# Mutating a nanobody against CutA

The target is the divalent-cation tolerance protein CutA from a Candidatus Melainabacteria bacterium.

Target sequence: MSEEVVVFVTCPATASQEFAEKLIESNVAACVNILPSIKSVYKWEGKLTVDDGEALLIIKSSLSIWTDLESKIRAIHSYEVPEIICVPIVKGHEPYLKWLNQSVLLQAQGERQKT

Starting nanobody, numbered sequentially along the chain: QVQLVESGGGLVQAGGSLRLSCAVSGRDLNDYVLGWFRQAPGKEREFVAGISWSTGRTYVADSAKGRFTISRDNAKNSVYLQMDSLKPEDTALYYCAAGRLYPKFNFANESYYDYWGQGTQVTVSS

Every structure and outcome here is a computed prediction of the interface, and none is a lab measurement.

## 1. Arginine at position 102

The nanobody's Tyr102, in its CDR3 loop, rests against CutA's Trp44. Would arginine in place of Tyr102 help or hurt the interaction? The prediction is that it hurts, so the starting design remains the current lead.

Arginine keeps the Trp44 contact and adds a hydrogen bond to CutA's Tyr42. Elsewhere, the nanobody's Lys104 gains contacts, but its Arg57 and Tyr59 lose backbone hydrogen bonds and its Asp62 loses a salt bridge. Those losses may outweigh the gains.

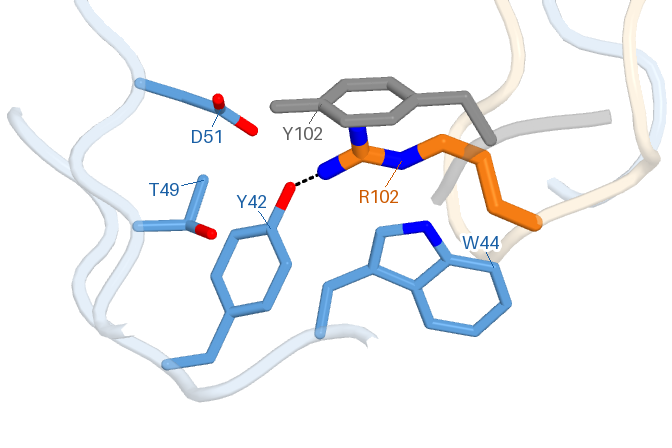
Arginine in place of Tyr102 near CutA's Tyr42, Trp44 and Asp51, with the old side chain gray, the new one orange and target residues blue. Throughout, dashed lines are the polar contacts of just the one model drawn; the text counts only contacts that most of the models share.

## 2. Arginine at 102, aspartate at 106

Also in CDR3, Asn106 hydrogen-bonds to CutA's Ser78 and lies against its Tyr79. Does aspartate in place of Asn106, together with arginine in place of Tyr102, hurt binding? No, the pair is predicted to help, and both mutations enter the current lead.

Both positions keep their original partners, and the losses seen with arginine alone do not recur. Aspartate is all that separates this variant from the previous one, so it appears to help in this setting, though its contacts do not show why.

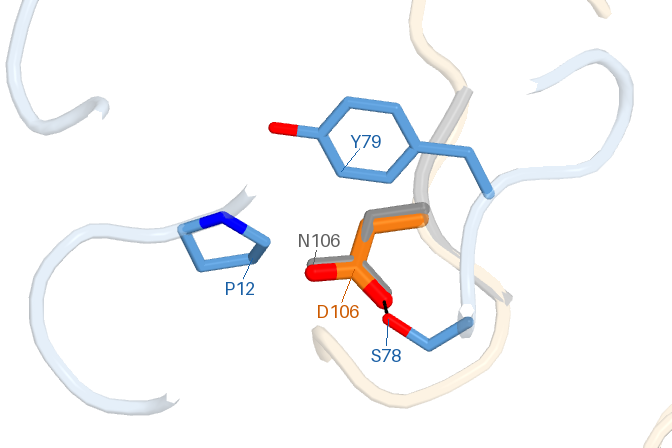
Aspartate in place of Asn106, with CutA's Pro12, Ser78 and Tyr79.

## 3. Tyrosine at 107

Phe107 of CDR3 forms a backbone hydrogen bond with CutA's Ser78 and packs against its Tyr79 and Glu80. Is tyrosine in place of Phe107 an improvement? No, it is a predicted regression.

The added hydroxyl bonds to Glu80, but the nanobody's Ser52 loses its hold on that same glutamate, and its Arg57 loses a bond to the backbone of CutA's His77. Tyrosine seems to displace an existing partner of Glu80.

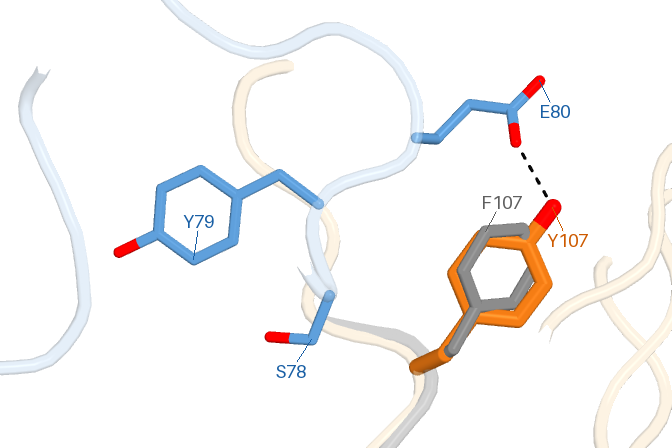
Tyrosine in place of Phe107, with CutA's Ser78, Tyr79 and Glu80.

## 4. Histidine at 52, aspartate at 103

Ser52 in CDR2 touches and hydrogen-bonds to CutA's Glu80, while Pro103 in CDR3 sits against CutA's Tyr42 and Trp44. Would histidine in place of Ser52 and aspartate in place of Pro103 help or hurt? They hurt predicted binding badly.

Histidine keeps the hydrogen bond but not the packing. Aspartate still meets both rings, a plausibly poor setting for a negative charge, and the nanobody's Lys104 loses its salt bridge to CutA's Glu83. Either mutation could be responsible.

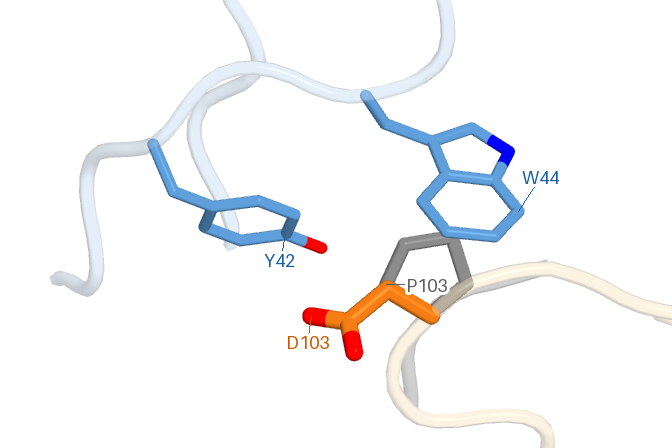
Aspartate in place of Pro103, with CutA's Tyr42 and Trp44.

## 5. Glycine at 102, serine at 104

The nanobody's Arg102 leans on CutA's Trp44. Its Lys104 packs against CutA's Tyr42, Asp51, Glu54 and Tyr79, forming salt bridges with Glu54 and Glu83. Do glycine in place of Arg102 and serine in place of Lys104 hurt binding? Yes, the predicted loss is large.

Glycine only grazes Trp44, and serine retains just Tyr79. Short, neutral residues cannot reach or balance these acidic groups, which probably explains much of the drop.

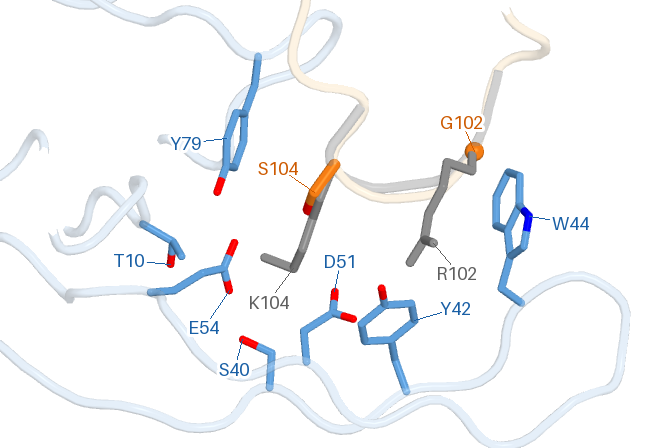
Serine in place of Lys104 and glycine in place of Arg102, with CutA residues including Tyr42, Trp44, Asp51, Glu54 and Tyr79.

## 6. Tyrosine at 105, tryptophan at 107

The backbones of the nanobody's Phe105 and Phe107 bond to those of CutA's Glu80 and Ser78, respectively. Are tyrosine in place of Phe105 and tryptophan in place of Phe107 an improvement? No, they are a major predicted regression.

The nanobody has no reliable modelled position on the target, so new contacts cannot be read. Larger rings might disrupt the close backbone pairing, but that is conjecture.

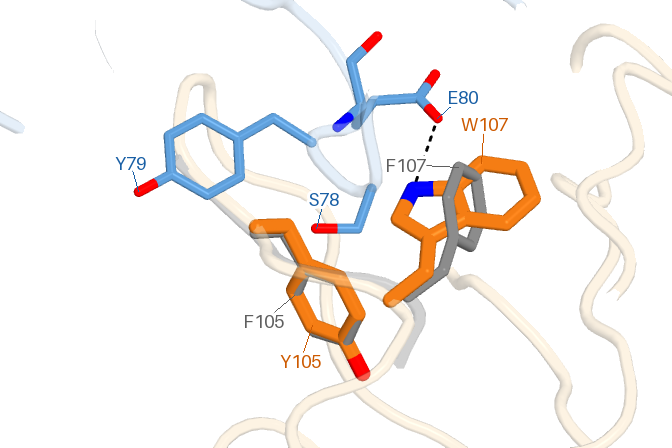
Tryptophan in place of Phe107 and tyrosine in place of Phe105, with CutA's Ser78, Tyr79 and Glu80.

## 7. Arginine at 59, valine at 103

Tyr59 in CDR2 bonds to the backbone of CutA's Ile76 and lies against its His77 and Ser78. The nanobody's Pro103 meets CutA's Tyr42 and Trp44. Would arginine in place of Tyr59 and valine in place of Pro103 help or hurt? They are predicted to hurt a great deal.

Valine keeps proline's partners. Arginine bonds to the Ile76 and His77 backbones but loses the ring's packing, and the nanobody's Arg57 gives up its own His77 bond. The arginines may compete, although valine cannot be cleared.

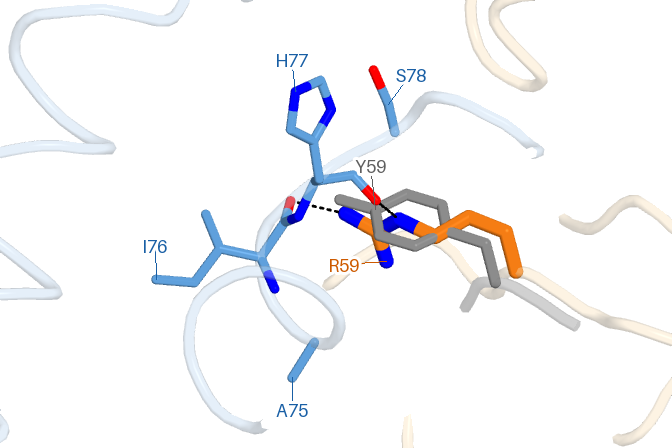
Arginine in place of Tyr59, with CutA's Ala75, Ile76, His77 and Ser78.

## 8. Threonine at 59, tyrosine at 106

The nanobody's Tyr59 and Asp106 both touch CutA's Ser78, with Asp106 forming a hydrogen bond. Do threonine in place of Tyr59 and tyrosine in place of Asp106 hurt binding? Yes, severely, according to the prediction.

No dependable bound arrangement emerges. Shrinking one side chain while enlarging the other could spoil the fit around Ser78, but there are no contacts to confirm it.

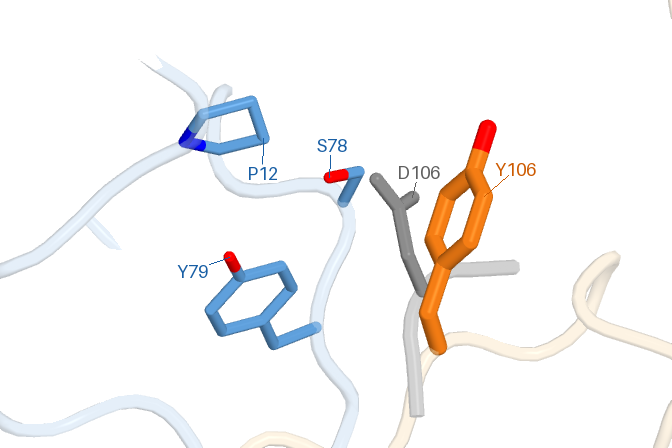
Tyrosine in place of Asp106, with CutA's Pro12, Ser78 and Tyr79.

## 9. Glutamate at 106

The nanobody's Asp106 bonds to CutA's Ser78 and rests on its Tyr79. Is glutamate in place of Asp106 an improvement? No, predicted binding falls sharply.

Glutamate still touches Tyr79 but loses the Ser78 bond. Contacts shift elsewhere too, with the nanobody's Tyr59 releasing the backbone of CutA's Ile76. Since the charge is unchanged, length is the likely problem: an extra methylene can carry the carboxylate past its partner.

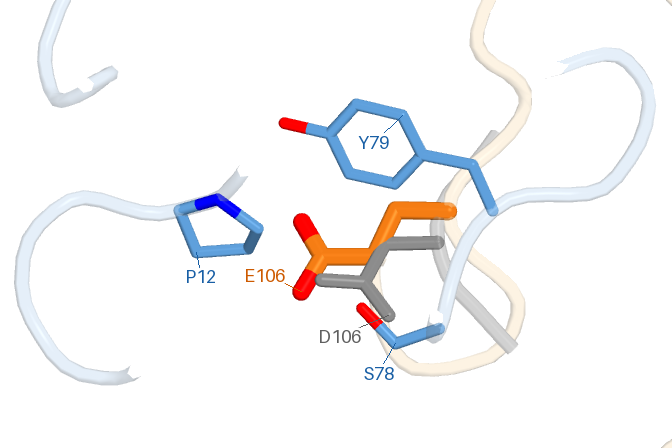
Glutamate in place of Asp106, with CutA's Pro12, Ser78 and Tyr79.

## 10. Asparagine at 52, glycine at 104

The nanobody's Ser52 bonds to CutA's Glu80, and its Lys104 pairs with CutA's Glu54 and Glu83. Would asparagine in place of Ser52 and glycine in place of Lys104 help or hurt? They hurt the predicted interaction greatly.

The placement of the nanobody becomes uncertain. Glycine cannot form lysine's salt bridges, a likely cause that echoes variant 5, though both variants carry a second mutation.

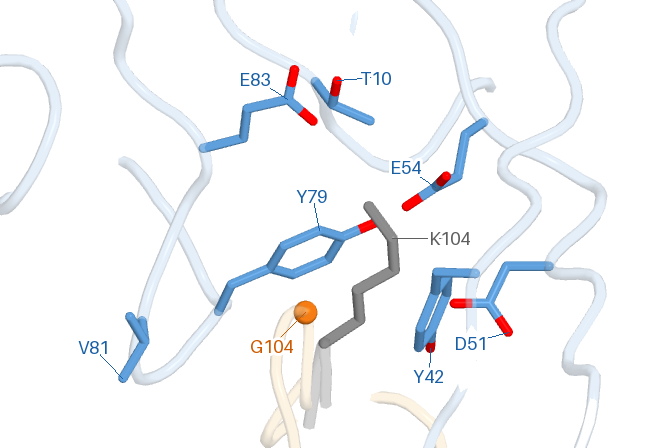
Glycine in place of Lys104, with CutA residues including Tyr42, Asp51, Glu54, Tyr79 and Glu83.

## 11. Glutamate at 59, methionine at 101

The nanobody's Tyr59 lies along CutA's Ile76 to Ser78, and Leu101 in CDR3 touches CutA's Glu80. Do glutamate in place of Tyr59 and methionine in place of Leu101 hurt binding? Yes, the predicted damage is large.

The modelled complex is too uncertain to interpret. Glutamate cannot donate tyrosine's hydrogen bond to a backbone carbonyl, which may matter, but methionine's share is unknown.

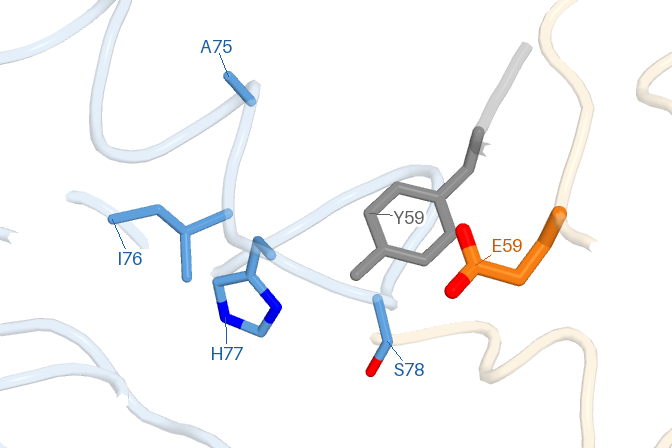
Glutamate in place of Tyr59, with CutA's Ala75, Ile76, His77 and Ser78.

## 12. Methionine at 103

The nanobody's Pro103 sits against the rings of CutA's Tyr42 and Trp44. Is methionine in place of Pro103 an improvement? Yes, a predicted improvement, and it joins the current lead.

Methionine has the same partners, and the only other change is that the nanobody's Lys104 stops touching CutA's Asp51. The contacts alone do not explain the gain. A long, flexible, nonpolar side chain may simply fit the rings more closely.

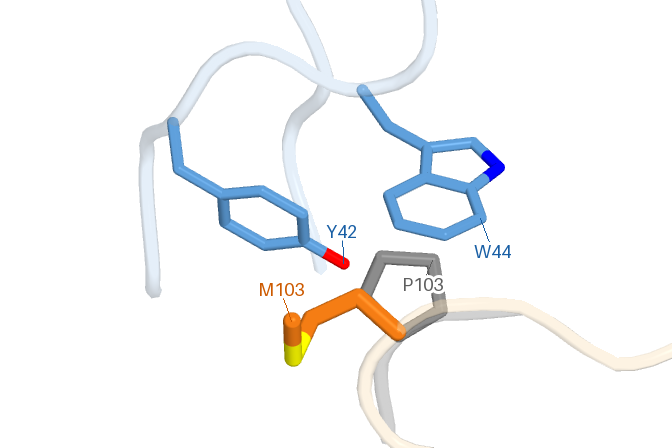
Methionine in place of Pro103, with CutA's Tyr42 and Trp44.

## 13. Tyrosine at 107, arginine at 112

In CDR3, Phe107 packs against CutA's Tyr79 and Glu80, while Tyr112 has no consistent target contact. Would tyrosine in place of Phe107 and arginine in place of Tyr112 help or hurt? The prediction says they hurt.

Arginine merely brushes CutA's Asp51. Tyrosine again bonds to Glu80 while the nanobody's Ser52 lets go, suggesting the same exchange as in variant 3.

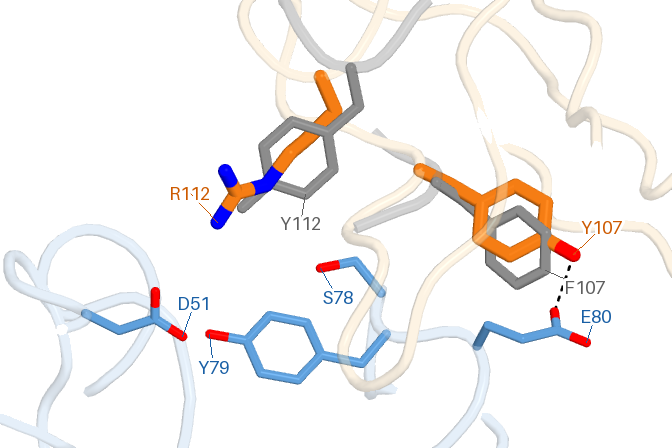
Tyrosine in place of Phe107 and arginine in place of Tyr112, with CutA's Asp51, Ser78, Tyr79 and Glu80.

## 14. Glycine at 102

In the current lead, Arg102 rests on CutA's Trp44 and forms a salt bridge with its Asp51. Does glycine in place of Arg102 hurt binding? Yes, predicted binding weakens.

The salt bridge disappears, Trp44 is hardly touched, and the nanobody's Lys104 switches a hydrogen bond from CutA's Thr10 to Ser40. A substantial side chain seems useful here. The drop is smaller than in variant 5, hinting that losing Lys104 added to the cost there.

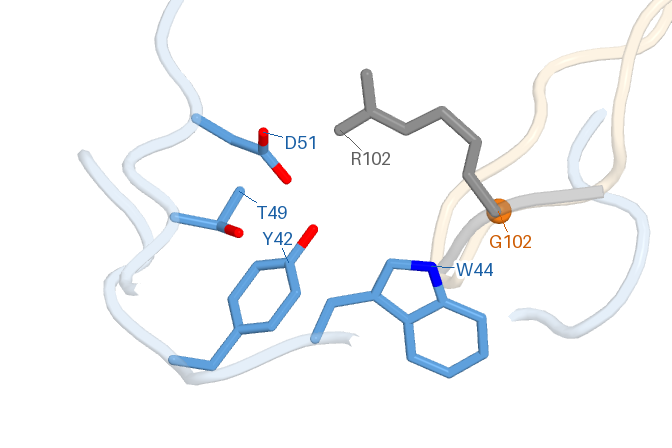
Glycine in place of Arg102, with CutA's Tyr42, Trp44, Thr49 and Asp51.

## 15. Tyrosine at 107 alongside Met103

The nanobody's Phe107 still lies along CutA's Ser78, Tyr79 and Glu80. Is tyrosine in place of Phe107, by itself, an improvement now that the lead carries Met103? No, it is a regression in the prediction.

Tyrosine bonds to Glu80 and the nanobody's Arg57 gains a salt bridge there, but its Ser52 is dislodged again and its framework residue Lys65 loses a bond to CutA's Ala75. The repetition suggests the hydroxyl costs more than it contributes.

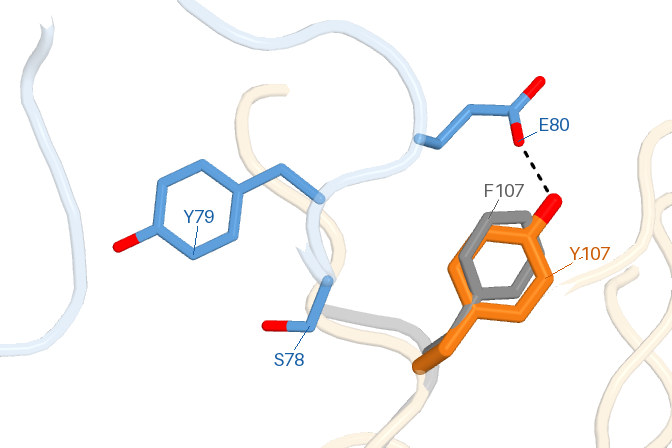
Tyrosine in place of Phe107, beside CutA's Ser78, Tyr79 and Glu80.

## 16. Serine at 101

The nanobody's Leu101 presses a nonpolar side chain against CutA's Glu80. Would serine in place of Leu101 help or hurt? It is predicted to help, and the current lead takes it on.

Serine hydrogen-bonds to Glu80. The nanobody's Ser54 now does too, and its Val33 packs against the glutamate, although its Arg57 loses a bond to that residue's backbone. A small hydroxyl-bearing side chain probably suits the carboxylate better and leaves room for neighbors. Unlike Tyr107, it leaves the Ser52 bond intact.

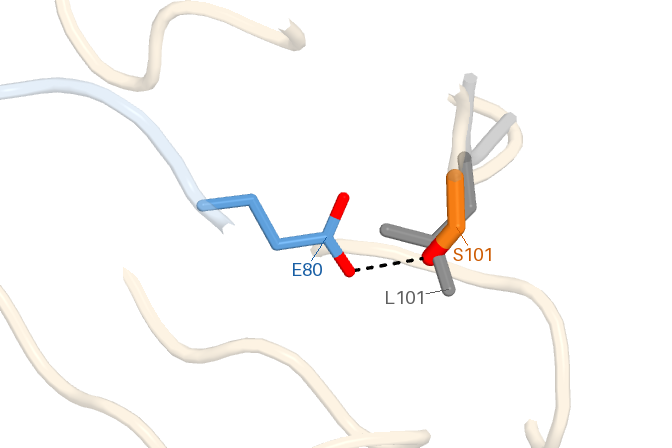
Serine in place of Leu101, with CutA's Glu80.

## 17. Arginine at 52, phenylalanine at 59

The nanobody's Ser52 bonds to CutA's Glu80, and its Tyr59 to the backbone of CutA's Ile76. Do arginine in place of Ser52 and phenylalanine in place of Tyr59 hurt binding? Yes, the predicted interaction weakens.

Arginine forms a salt bridge with Glu80, but the nanobody's Val33 and Ser54 lose contact with it, perhaps through crowding. Phenylalanine keeps the ring's packing without the hydrogen bond. Either change could account for the decline.

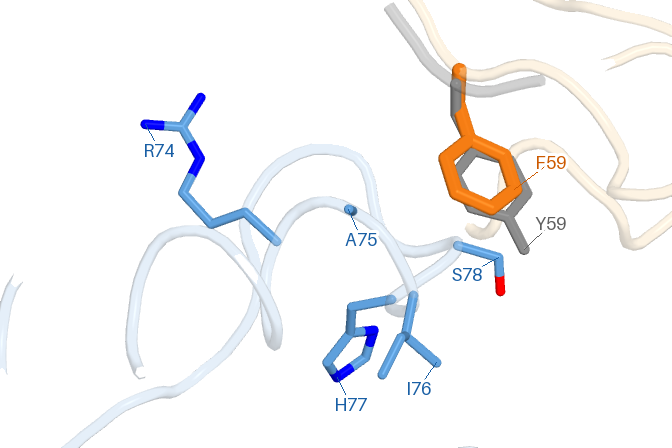
Phenylalanine in place of Tyr59, with CutA's Arg74 through Ser78.

## 18. Asparagine at 106

The nanobody's Asp106 bonds to CutA's Ser78 and touches its Tyr79. Is asparagine in place of Asp106, the original residue, an improvement? No; predicted binding is neither better nor worse, and aspartate stays.

Asparagine makes the same contacts. Whatever aspartate offered in variant 2 is not evident in this background. Given glutamate's result, length and the Ser78 bond seem to matter more than charge.

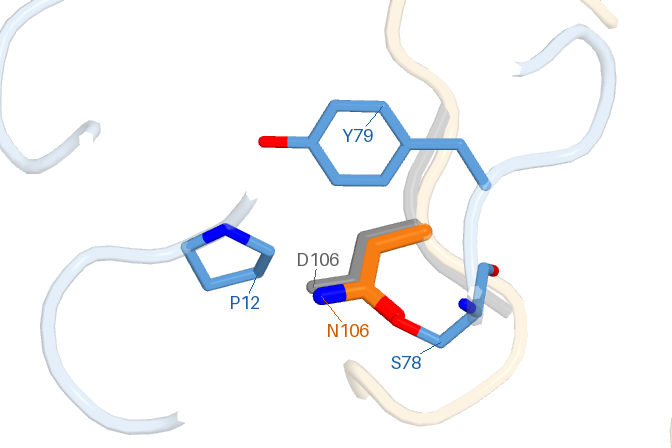
Asparagine in place of Asp106, with CutA's Pro12, Ser78 and Tyr79.

## What CutA wants from a binder

The best design overall is variant 16, with serine in place of Leu101, arginine in place of Tyr102, methionine in place of Pro103 and aspartate in place of Asn106. Its interface is modelled with confidence, and its predicted binding is far better than the starting design's.

Final sequence: QVQLVESGGGLVQAGGSLRLSCAVSGRDLNDYVLGWFRQAPGKEREFVAGISWSTGRTYVADSAKGRFTISRDNAKNSVYLQMDSLKPEDTALYYCAAGRSRMKFDFANESYYDYWGQGTQVTVSS

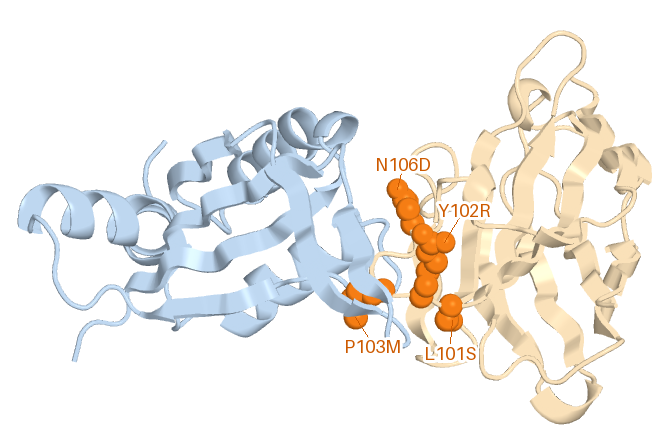
The whole final complex, with CutA pale blue, the nanobody pale orange and side chains that differ from the start as orange spheres.

The predictions favor a binder that grips CutA's loop from His77 to Glu83. Around the target's Glu80, they prefer small hydrogen-bond donors, supplied by the nanobody's Ser52, Ser54 and Ser101. The nanobody's Phe105 and Phe107 pair with the loop's backbone, and position 106 between them suits a short aspartate or asparagine that bonds to CutA's Ser78. The nanobody's Arg57 and Tyr59 hold the target backbone just before this stretch, and every variant replacing Tyr59 fares worse, though always with a second mutation.

At CutA's Tyr42 and Trp44, the predictions favor methionine at nanobody position 103 and a substantial side chain at 102. The acidic patch formed by CutA's Glu54 and Glu83 appears to need the reach and positive charge of the nanobody's Lys104.

On the binder, the predictions argue against glycine at 102, shortening Lys104, lengthening residue 106 and adding a hydroxyl to Phe107. A new hydrogen bond or salt bridge appears most useful when the existing partners of CutA's Glu80 can stay in place.